The target was the SpoOM protein from Nannocystis.

Target sequence: MSFIDRIKHAIVGNGEGIALRDLQTAVRAGEDLRGTLELVGGEHDVNLEGVLLRLDEERLIYDNPRHGDFDFWREAAAVTIPLGRSLAPGERLQVPVVLRLPPDLEPSATHRRYRVTAKLQASGRHPKASALVDVVA

Starting antibody Fv: VH: EVQLVQSGAEVKKPGESLKISCKGSGYDFTYYDIGWVRQMPGKGLEWMGMIFSYHVVPYYSEKFKVQVTISADKSISTAYLQWSSLKASDTAMYYCARIDVTLFNPLDYWGQGTLVTVSS VL: DIVMTQTPLSLSVTPGQPASISCRSSQSLLNRWIDNDLHWYLQKPGQSPQLLIYEASNRFSGVPDRFSGSGSGTDFTLKISRVEAEDVGVYYCMQVYDRNRTFGQGTKVEIK

This is the structural model for those sequences.
Amino acid sequence: MSFIDRIKHAIVGNGEGIALRDLQTAVRAGEDLRGTLELVGGEHDVNLEGVLLRLDEERLIYDNPRHGDFDFWREAAAVTIPLGRSLAPGERLQVPVVLRLPPDLEPSATHRRYRVTAKLQASGRHPKASALVDVVA
Amino acid sequence: EVQLVQSGAEVKKPGESLKISCKGSGYDFTYYDIGWVRQMPGKGLEWMGMIFSYHVVPYYSEKFKVQVTISADKSISTAYLQWSSLKASDTAMYYCARIDVTLFNPLDYWGQGTLVTVSS
Amino acid sequence: DIVMTQTPLSLSVTPGQPASISCRSSQSLLNRWIDNDLHWYLQKPGQSPQLLIYEASNRFSGVPDRFSGSGSGTDFTLKISRVEAEDVGVYYCMQVYDRNRTFGQGTKVEIK
Repeated sequence: MSFIDRIKHAIVGNGEGIALRDLQTAVRAGEDLRGTLELVGGEHDVNLEGVLLRLDEERLIYDNPRHGDFDFWREAAAVTIPLGRSLAPGERLQVPVVLRLPPDLEPSATHRRYRVTAKLQASGRHPKASALVDVVA
Repeated sequence: EVQLVQSGAEVKKPGESLKISCKGSGYDFTYYDIGWVRQMPGKGLEWMGMIFSYHVVPYYSEKFKVQVTISADKSISTAYLQWSSLKASDTAMYYCARIDVTLFNPLDYWGQGTLVTVSS
Repeated sequence: DIVMTQTPLSLSVTPGQPASISCRSSQSLLNRWIDNDLHWYLQKPGQSPQLLIYEASNRFSGVPDRFSGSGSGTDFTLKISRVEAEDVGVYYCMQVYDRNRTFGQGTKVEIK
């Protein structure tokens, strides 16, 4: 059962929606994380500048259990995918996305989780969607 | 369907111990964290702490870190809140709630609450 | 601790009229990795709290579009464009900027 099937991909705010579709749930370090973004137009025409796709790592460090890991979700990889087009009200757009993982990325473990976030860069609003991803050895 | 089901209401005397539970269903317990929230009678919501279900590591707010123990048994998808010695001031409604890291850490689903009454 | 201050603490609204609730934090909630670490909840009479808005402005699944959130940094606003009888209850903001989360005091919304 794919981990992604439990992740809610929602339209956000009063306008444009974004969802992660067909996202790989497991990927090796040094390989590509692939998926599809579905973009849904809101109430008004908007200009789409691009999509920021970012993999974040959460790591618990037992040095001080009362203070845990204060670098809650720190960036492990990122890419900006340019779009340069408009999105009409109600229009659906599907965008293939690829994020290359660093070759030295540590695998997911009991103390290490990864989250991918897609943030739409549009005029006026920046809706986001995310999913948990397993980094495998 | 995501559900958090808490153990039933408790009536206790000061000095007694208590352990209440929060069982998650309809989702993979290890991929979402559990927070605990206190609501004293007629008062607002207070954050008590959480447990990282994936790591089974508790984190406490400063106010509660010596007053309660937060734990979990991930084999039965259950989080716990416990007191070694209850006080009358512990009388409150206690909620568990699921922390959704994919929505950037809101409490997206809440248990029904466990009313704890501590009186002499 | 990050202090969250809500205003007003109580609000009586004629049905169909708008309502606006302010939440102010003692420090910026703008996270470099996550825009604003601020969420809104409603606790209806006799019920558990329920999530309304996450990340300052995003409606949770099933929340009517008459609810909207706005603001950034230290100042946040929840608006109800047309208050209905089912909107009665206590509204709370909550910061998750650090693991020591804090709620606002709550704003009780009533129908007059």

All structures and binding outcomes described here were computed rather than measured.

The first design combined H:Tyr54 to Glu, H:His55 to Phe and L:Trp33 to Tyr (H: and L: mark the heavy and light chains, target residues have no prefix, and each chain is numbered sequentially). H:Tyr54 and H:His55 had hydrogen-bonded to the backbones of Ala109 and Thr110, respectively, while L:Trp33 lay against Arg54, Trp73, Arg74 and Glu75. In the prediction, this variant seemed to bind less strongly than the parent sequence, meaning the best design so far. It could not be placed reliably on the target, and no single mutation could be blamed.

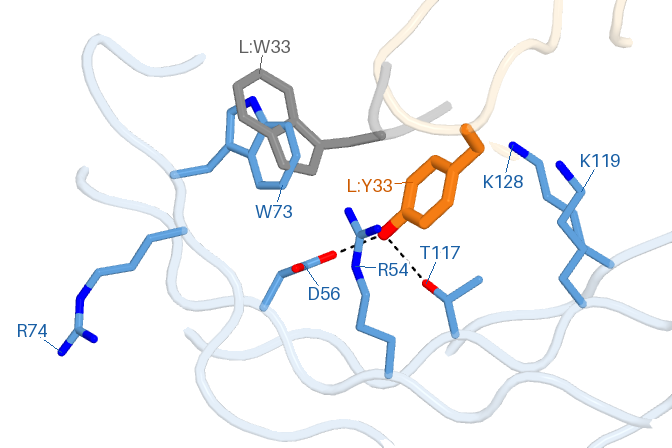
L:Trp33 to Tyr near Arg54, Trp73 and Lys119, with the old side chain gray, the new one orange and target residues blue. In every panel, a dashed line is a polar contact in that particular model; the text follows the consensus of the predictions, so the two can differ.

The second design tested L:Asp35 to Gln, at a CDR-L1 residue that had formed a salt bridge with Lys119. This binder was predicted to bind far more weakly than the parent sequence. Its modeled placement was uncertain, but a neutral amide would plausibly be a poorer partner for lysine than a carboxylate.

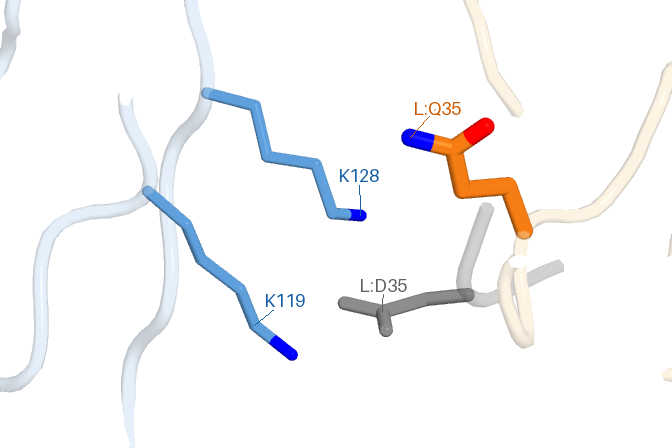
L:Asp35 to Gln, with Lys119 and Lys128.

Next came H:Tyr54 to Gln, H:His55 to Tyr and L:Arg32 to Gln. Besides their hydrogen bonds, the two CDR-H2 residues had made packing contacts, H:Tyr54 reaching Arg113 and H:His55 reaching Leu60 and His111; L:Arg32 had no stable partner. Predicted binding was greatly improved, and this design became the parent sequence. H:Gln54 kept the bond to Ala109, and L:Gln32 gained one to Arg54. H:Tyr55 hydrogen-bonded to Glu58 and settled against Phe70 and the stretch from Thr110 to Arg113, while L:Trp33 traded Trp73 for Thr117 and Lys119. Fuller packing may have helped, although the mutations' contributions could not be separated.

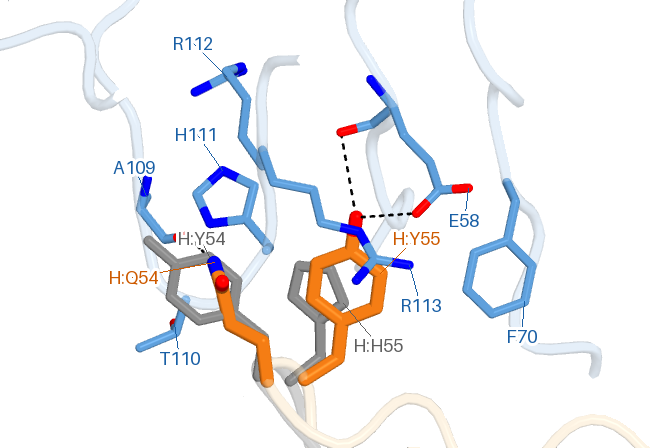
H:His55 to Tyr and H:Tyr54 to Gln, with Glu58, Phe70 and Ala109 through Arg113.

The fourth design joined H:Tyr32 to Trp, H:Asp33 to Glu and L:Tyr54 to Pro. H:Tyr32 had lacked a lasting contact, H:Asp33 had paired with Arg113, and the framework residue L:Tyr54 had grazed Ala10. With these mutations, predicted binding weakened. H:Trp32 reached Leu132, and H:Glu33 kept the salt bridge but lay near the like charge of Glu58. Repulsion there, or framework strain from a proline that made no stable target contact, could have been responsible.

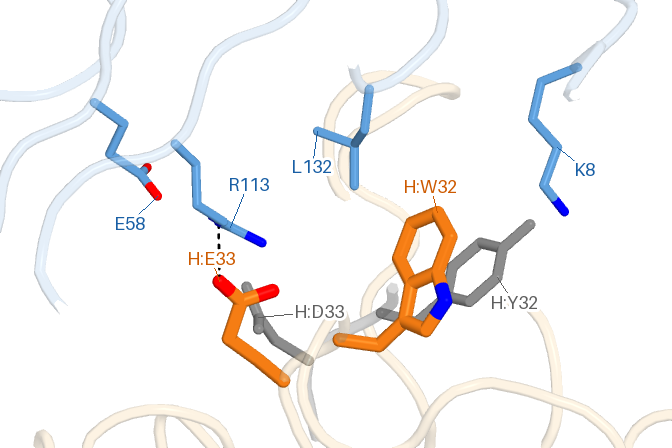
H:Asp33 to Glu and H:Tyr32 to Trp, with Glu58, Arg113 and Leu132.

L:Glu55 to Asp shortened a CDR-L2 side chain that had formed a salt bridge with Lys128. Versus the parent sequence, this variant was expected to be much the weaker binder. The bridge survived, so the local contact did not explain the result. Elsewhere, H:Tyr31 lost Leu132 and H:Tyr55 lost its bond to the Glu58 backbone, suggesting that the shorter acid reached its partner at a cost to the wider fit.

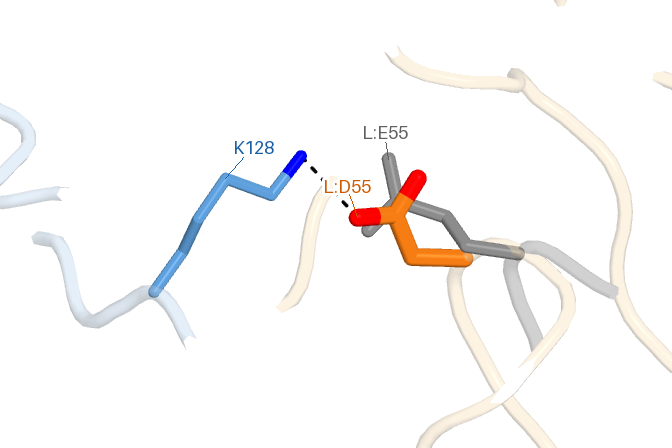
L:Glu55 to Asp, with Lys128.

H:Phe104 to His altered a CDR-H3 ring that had rested on Arg115, Lys128 and Ser130. The modeled variant appeared to bind far less strongly than the parent sequence. Histidine retained Arg115 and Lys128 but not Ser130, and other heavy-chain contacts lapsed. A smaller, more polar ring probably suited the long aliphatic stems of these basic residues less well.

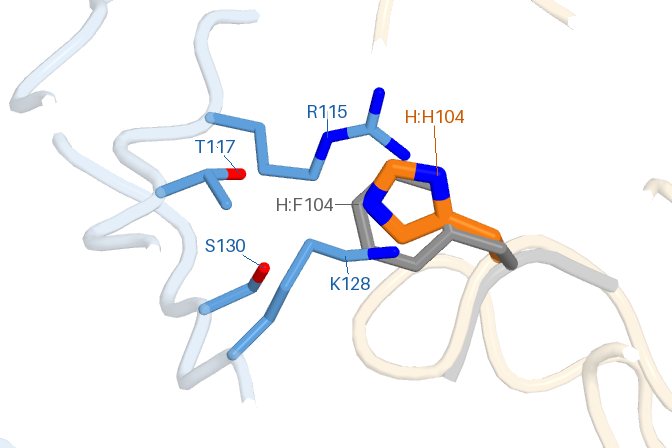
H:Phe104 to His, with Arg115, Thr117, Lys128 and Ser130.

The seventh design evaluated L:Trp33 to Ser. The tryptophan had covered Arg54, Thr117, Lys119 and Lys128, and its backbone had hydrogen-bonded to Lys119. This binder was computed to bind much more weakly than the parent sequence. Serine made no persistent contact, and the bridge from L:Asp35 to Lys119 disappeared. The broad indole likely both covered these target strands and supported the neighboring ion pair.

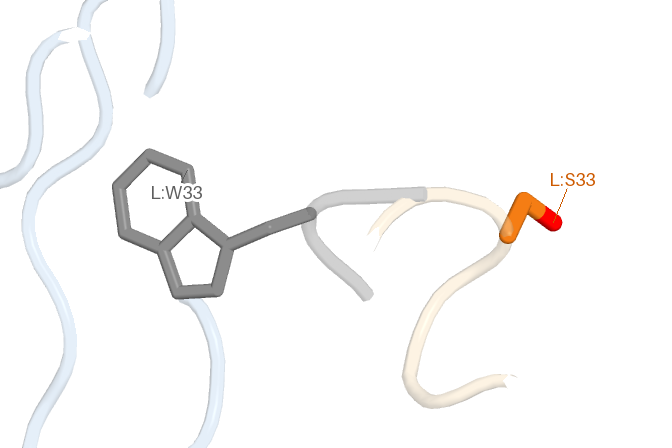
L:Trp33 to Ser, with the old binder laid onto the new pose and no target residue close enough to draw.

H:Gln54 to Leu replaced the residue that had hydrogen-bonded to the Ala109 backbone. The prediction was for weakened binding relative to the parent sequence. Leucine only brushed Ala109 and Arg113. Its side chain cannot form hydrogen bonds, which probably made it a poor match for the backbone of this target loop.

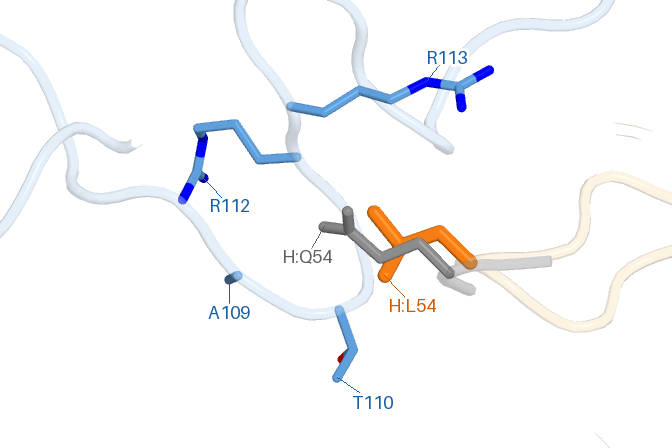
H:Gln54 to Leu, with Ala109, Thr110, Arg112 and Arg113.

L:Trp33 to Glu put an acid where the indole had lain across Arg54, Thr117, Lys119 and Lys128. With this mutation, predicted binding weakened sharply. The binder shifted on the target, and glutamate found no steady partner. Opposite charge apparently could not replace a large, flat packing surface, even on so basic a patch.

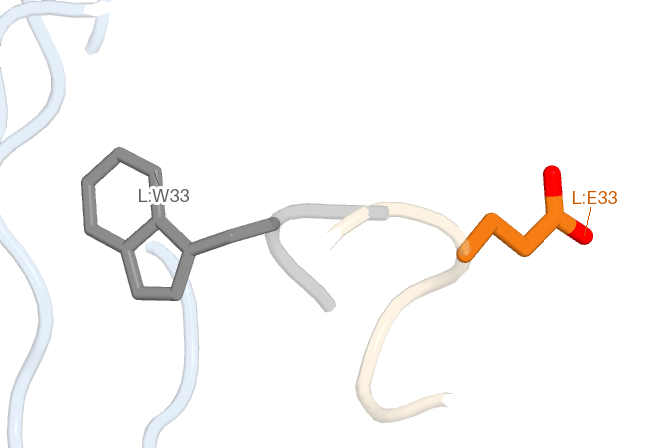
L:Trp33 to Glu, with the old binder superimposed on the new pose and no target residue near enough to show.

H:Tyr55 to Phe removed the hydroxyl from a residue that had hydrogen-bonded to Glu58 and packed against it, Phe70 and Thr110 through Arg113. Versus the parent sequence, this variant was predicted to be the stronger binder, and it was carried forward. Phenylalanine kept all those packing partners without the hydrogen bonds. The ring thus seemed to be what mattered, and the hydroxyl may have cost more to strip of water than its bonds repaid. The same residue had appeared in the first design, where the accompanying mutations may have masked its value.

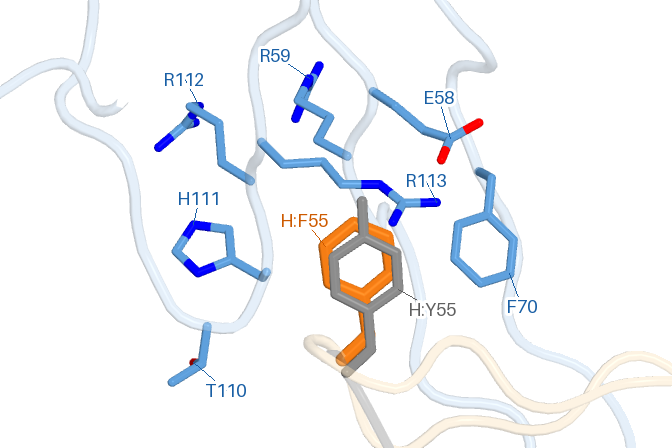
H:Tyr55 to Phe, with Glu58, Phe70 and Thr110 through Arg113.

L:Trp33 to Glu was then made in the new parent sequence, where tryptophan still contacted Arg54, Thr117, Lys119 and Lys128. In the model, the variant seemed to bind far less strongly. Glutamate scarcely reached Lys119, and L:Asp35 lost its bridge to that lysine, as it had with serine. A similar result in two backgrounds strengthened the case for a bulky aromatic here.

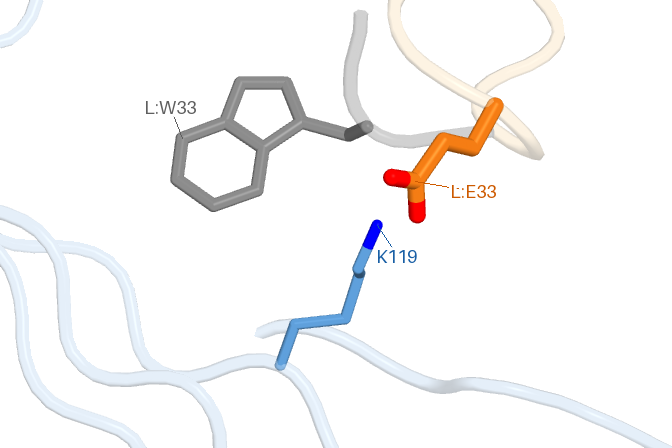
L:Trp33 to Glu near Lys119, with the old binder laid onto the new pose.

The twelfth design examined L:Glu55 to Tyr, exchanging the acid that had paired with Lys128 for an aromatic ring. This binder was predicted to bind far more weakly than the parent sequence. Tyrosine leaned on Lys128 but could not form a salt bridge, and the links from L:Gln32 to Arg54 and from L:Asp35 to Lys119 were lost. Together with the aspartate variant, this suggested that both charge and reach mattered.

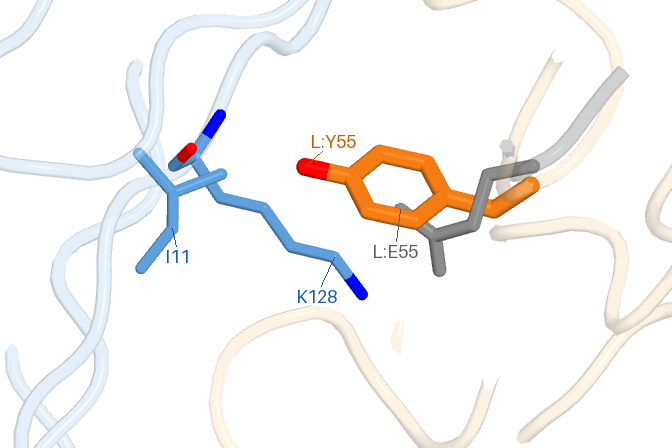
L:Glu55 to Tyr, with Ile11 and Lys128.

L:Tyr54 to Phe changed a framework residue that had only skimmed His9, Ala10 and Ile11. Computed binding was essentially unchanged, and the parent sequence was retained. Phenylalanine made just a glancing contact with His9, so the hydroxyl probably contributed little at this edge of the interface.

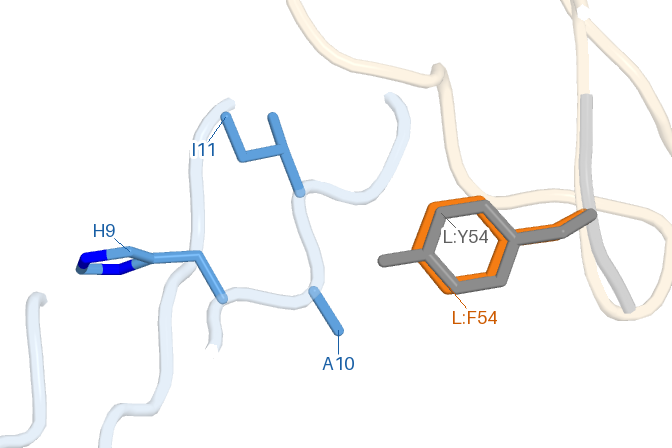
L:Tyr54 to Phe, with His9, Ala10 and Ile11.

H:Phe55 to Thr replaced the ring seated among Glu58, Phe70 and Thr110 through Arg113. With threonine, predicted binding fell steeply. The small side chain touched only Leu60 and Thr110, the binder moved, and H:Gln54 lost its bond to Ala109. A large ring here likely anchored CDR-H2 and positioned its neighbor.

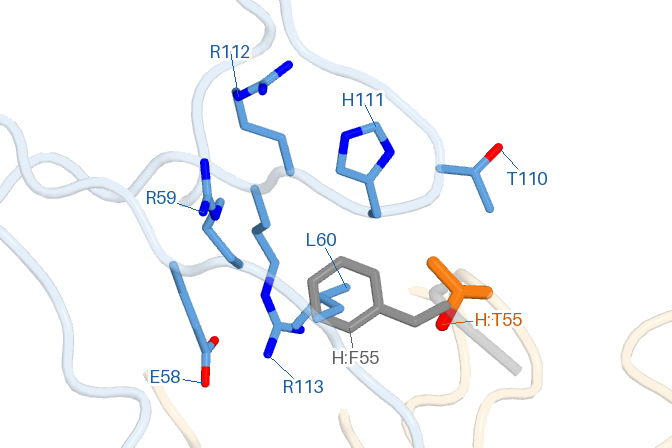
H:Phe55 to Thr, with Glu58, Leu60 and Thr110 through Arg113.

H:Tyr31 to Arg changed a CDR-H1 residue that had lain against Leu132 and hydrogen-bonded to its backbone. Versus the parent sequence, this variant was expected to be the stronger binder, and it was kept. Arginine gave up the hydrogen bond but preserved the packing and added a salt bridge with Asp134. Its long stem and charged tip apparently suited a hydrophobic residue lying beside an acid.

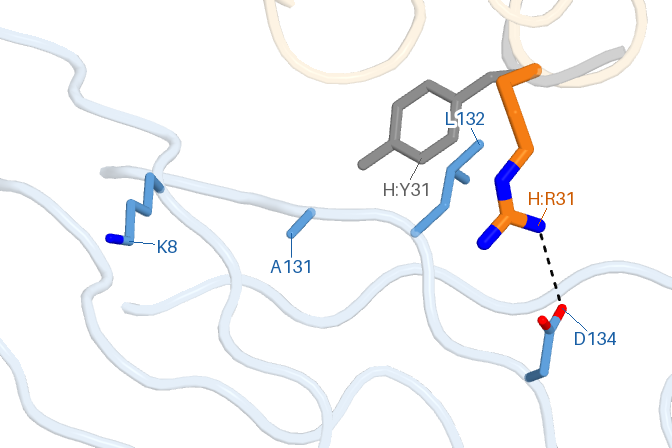
H:Tyr31 to Arg, with Ala131, Leu132 and Asp134.

The highest-ranked design therefore carried H:Tyr31 to Arg, H:Tyr54 to Gln, H:His55 to Phe and L:Arg32 to Gln. It was predicted to bind far better than the starting antibody, and its interface was modeled with confidence.

Final sequence: VH: EVQLVQSGAEVKKPGESLKISCKGSGYDFTRYDIGWVRQMPGKGLEWMGMIFSQFVVPYYSEKFKVQVTISADKSISTAYLQWSSLKASDTAMYYCARIDVTLFNPLDYWGQGTLVTVSS VL: DIVMTQTPLSLSVTPGQPASISCRSSQSLLNQWIDNDLHWYLQKPGQSPQLLIYEASNRFSGVPDRFSGSGSGTDFTLKISRVEAEDVGVYYCMQVYDRNRTFGQGTKVEIK

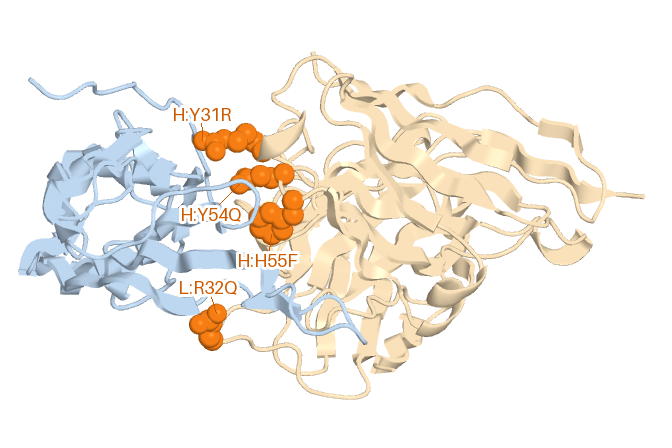
The whole final complex, with the target pale blue, the binder pale orange and side chains that differ from the start as orange spheres.

Against this target, the predictions favored large aromatic side chains laid over a mostly basic surface, with complementary charges beside them. The key rings were H:Phe55 between Phe70 and the Thr110 to Arg113 segment, H:Phe104 on Arg115 and Lys128, and L:Trp33 across Arg54, Thr117 and Lys119. The favored charges were L:Asp35 and L:Glu55 facing Lys119 and Lys128, and H:Arg31 facing Asp134. H:Asp33 paired with Arg113 and L:Gln32 bonded to Arg54, although neither was varied alone, and glutamine was preferred to leucine at H:54, beside the Ala109 backbone. The predictions argued against replacing the key rings with smaller or more polar residues, neutralizing either light-chain acid, or shortening L:Glu55 by even one carbon.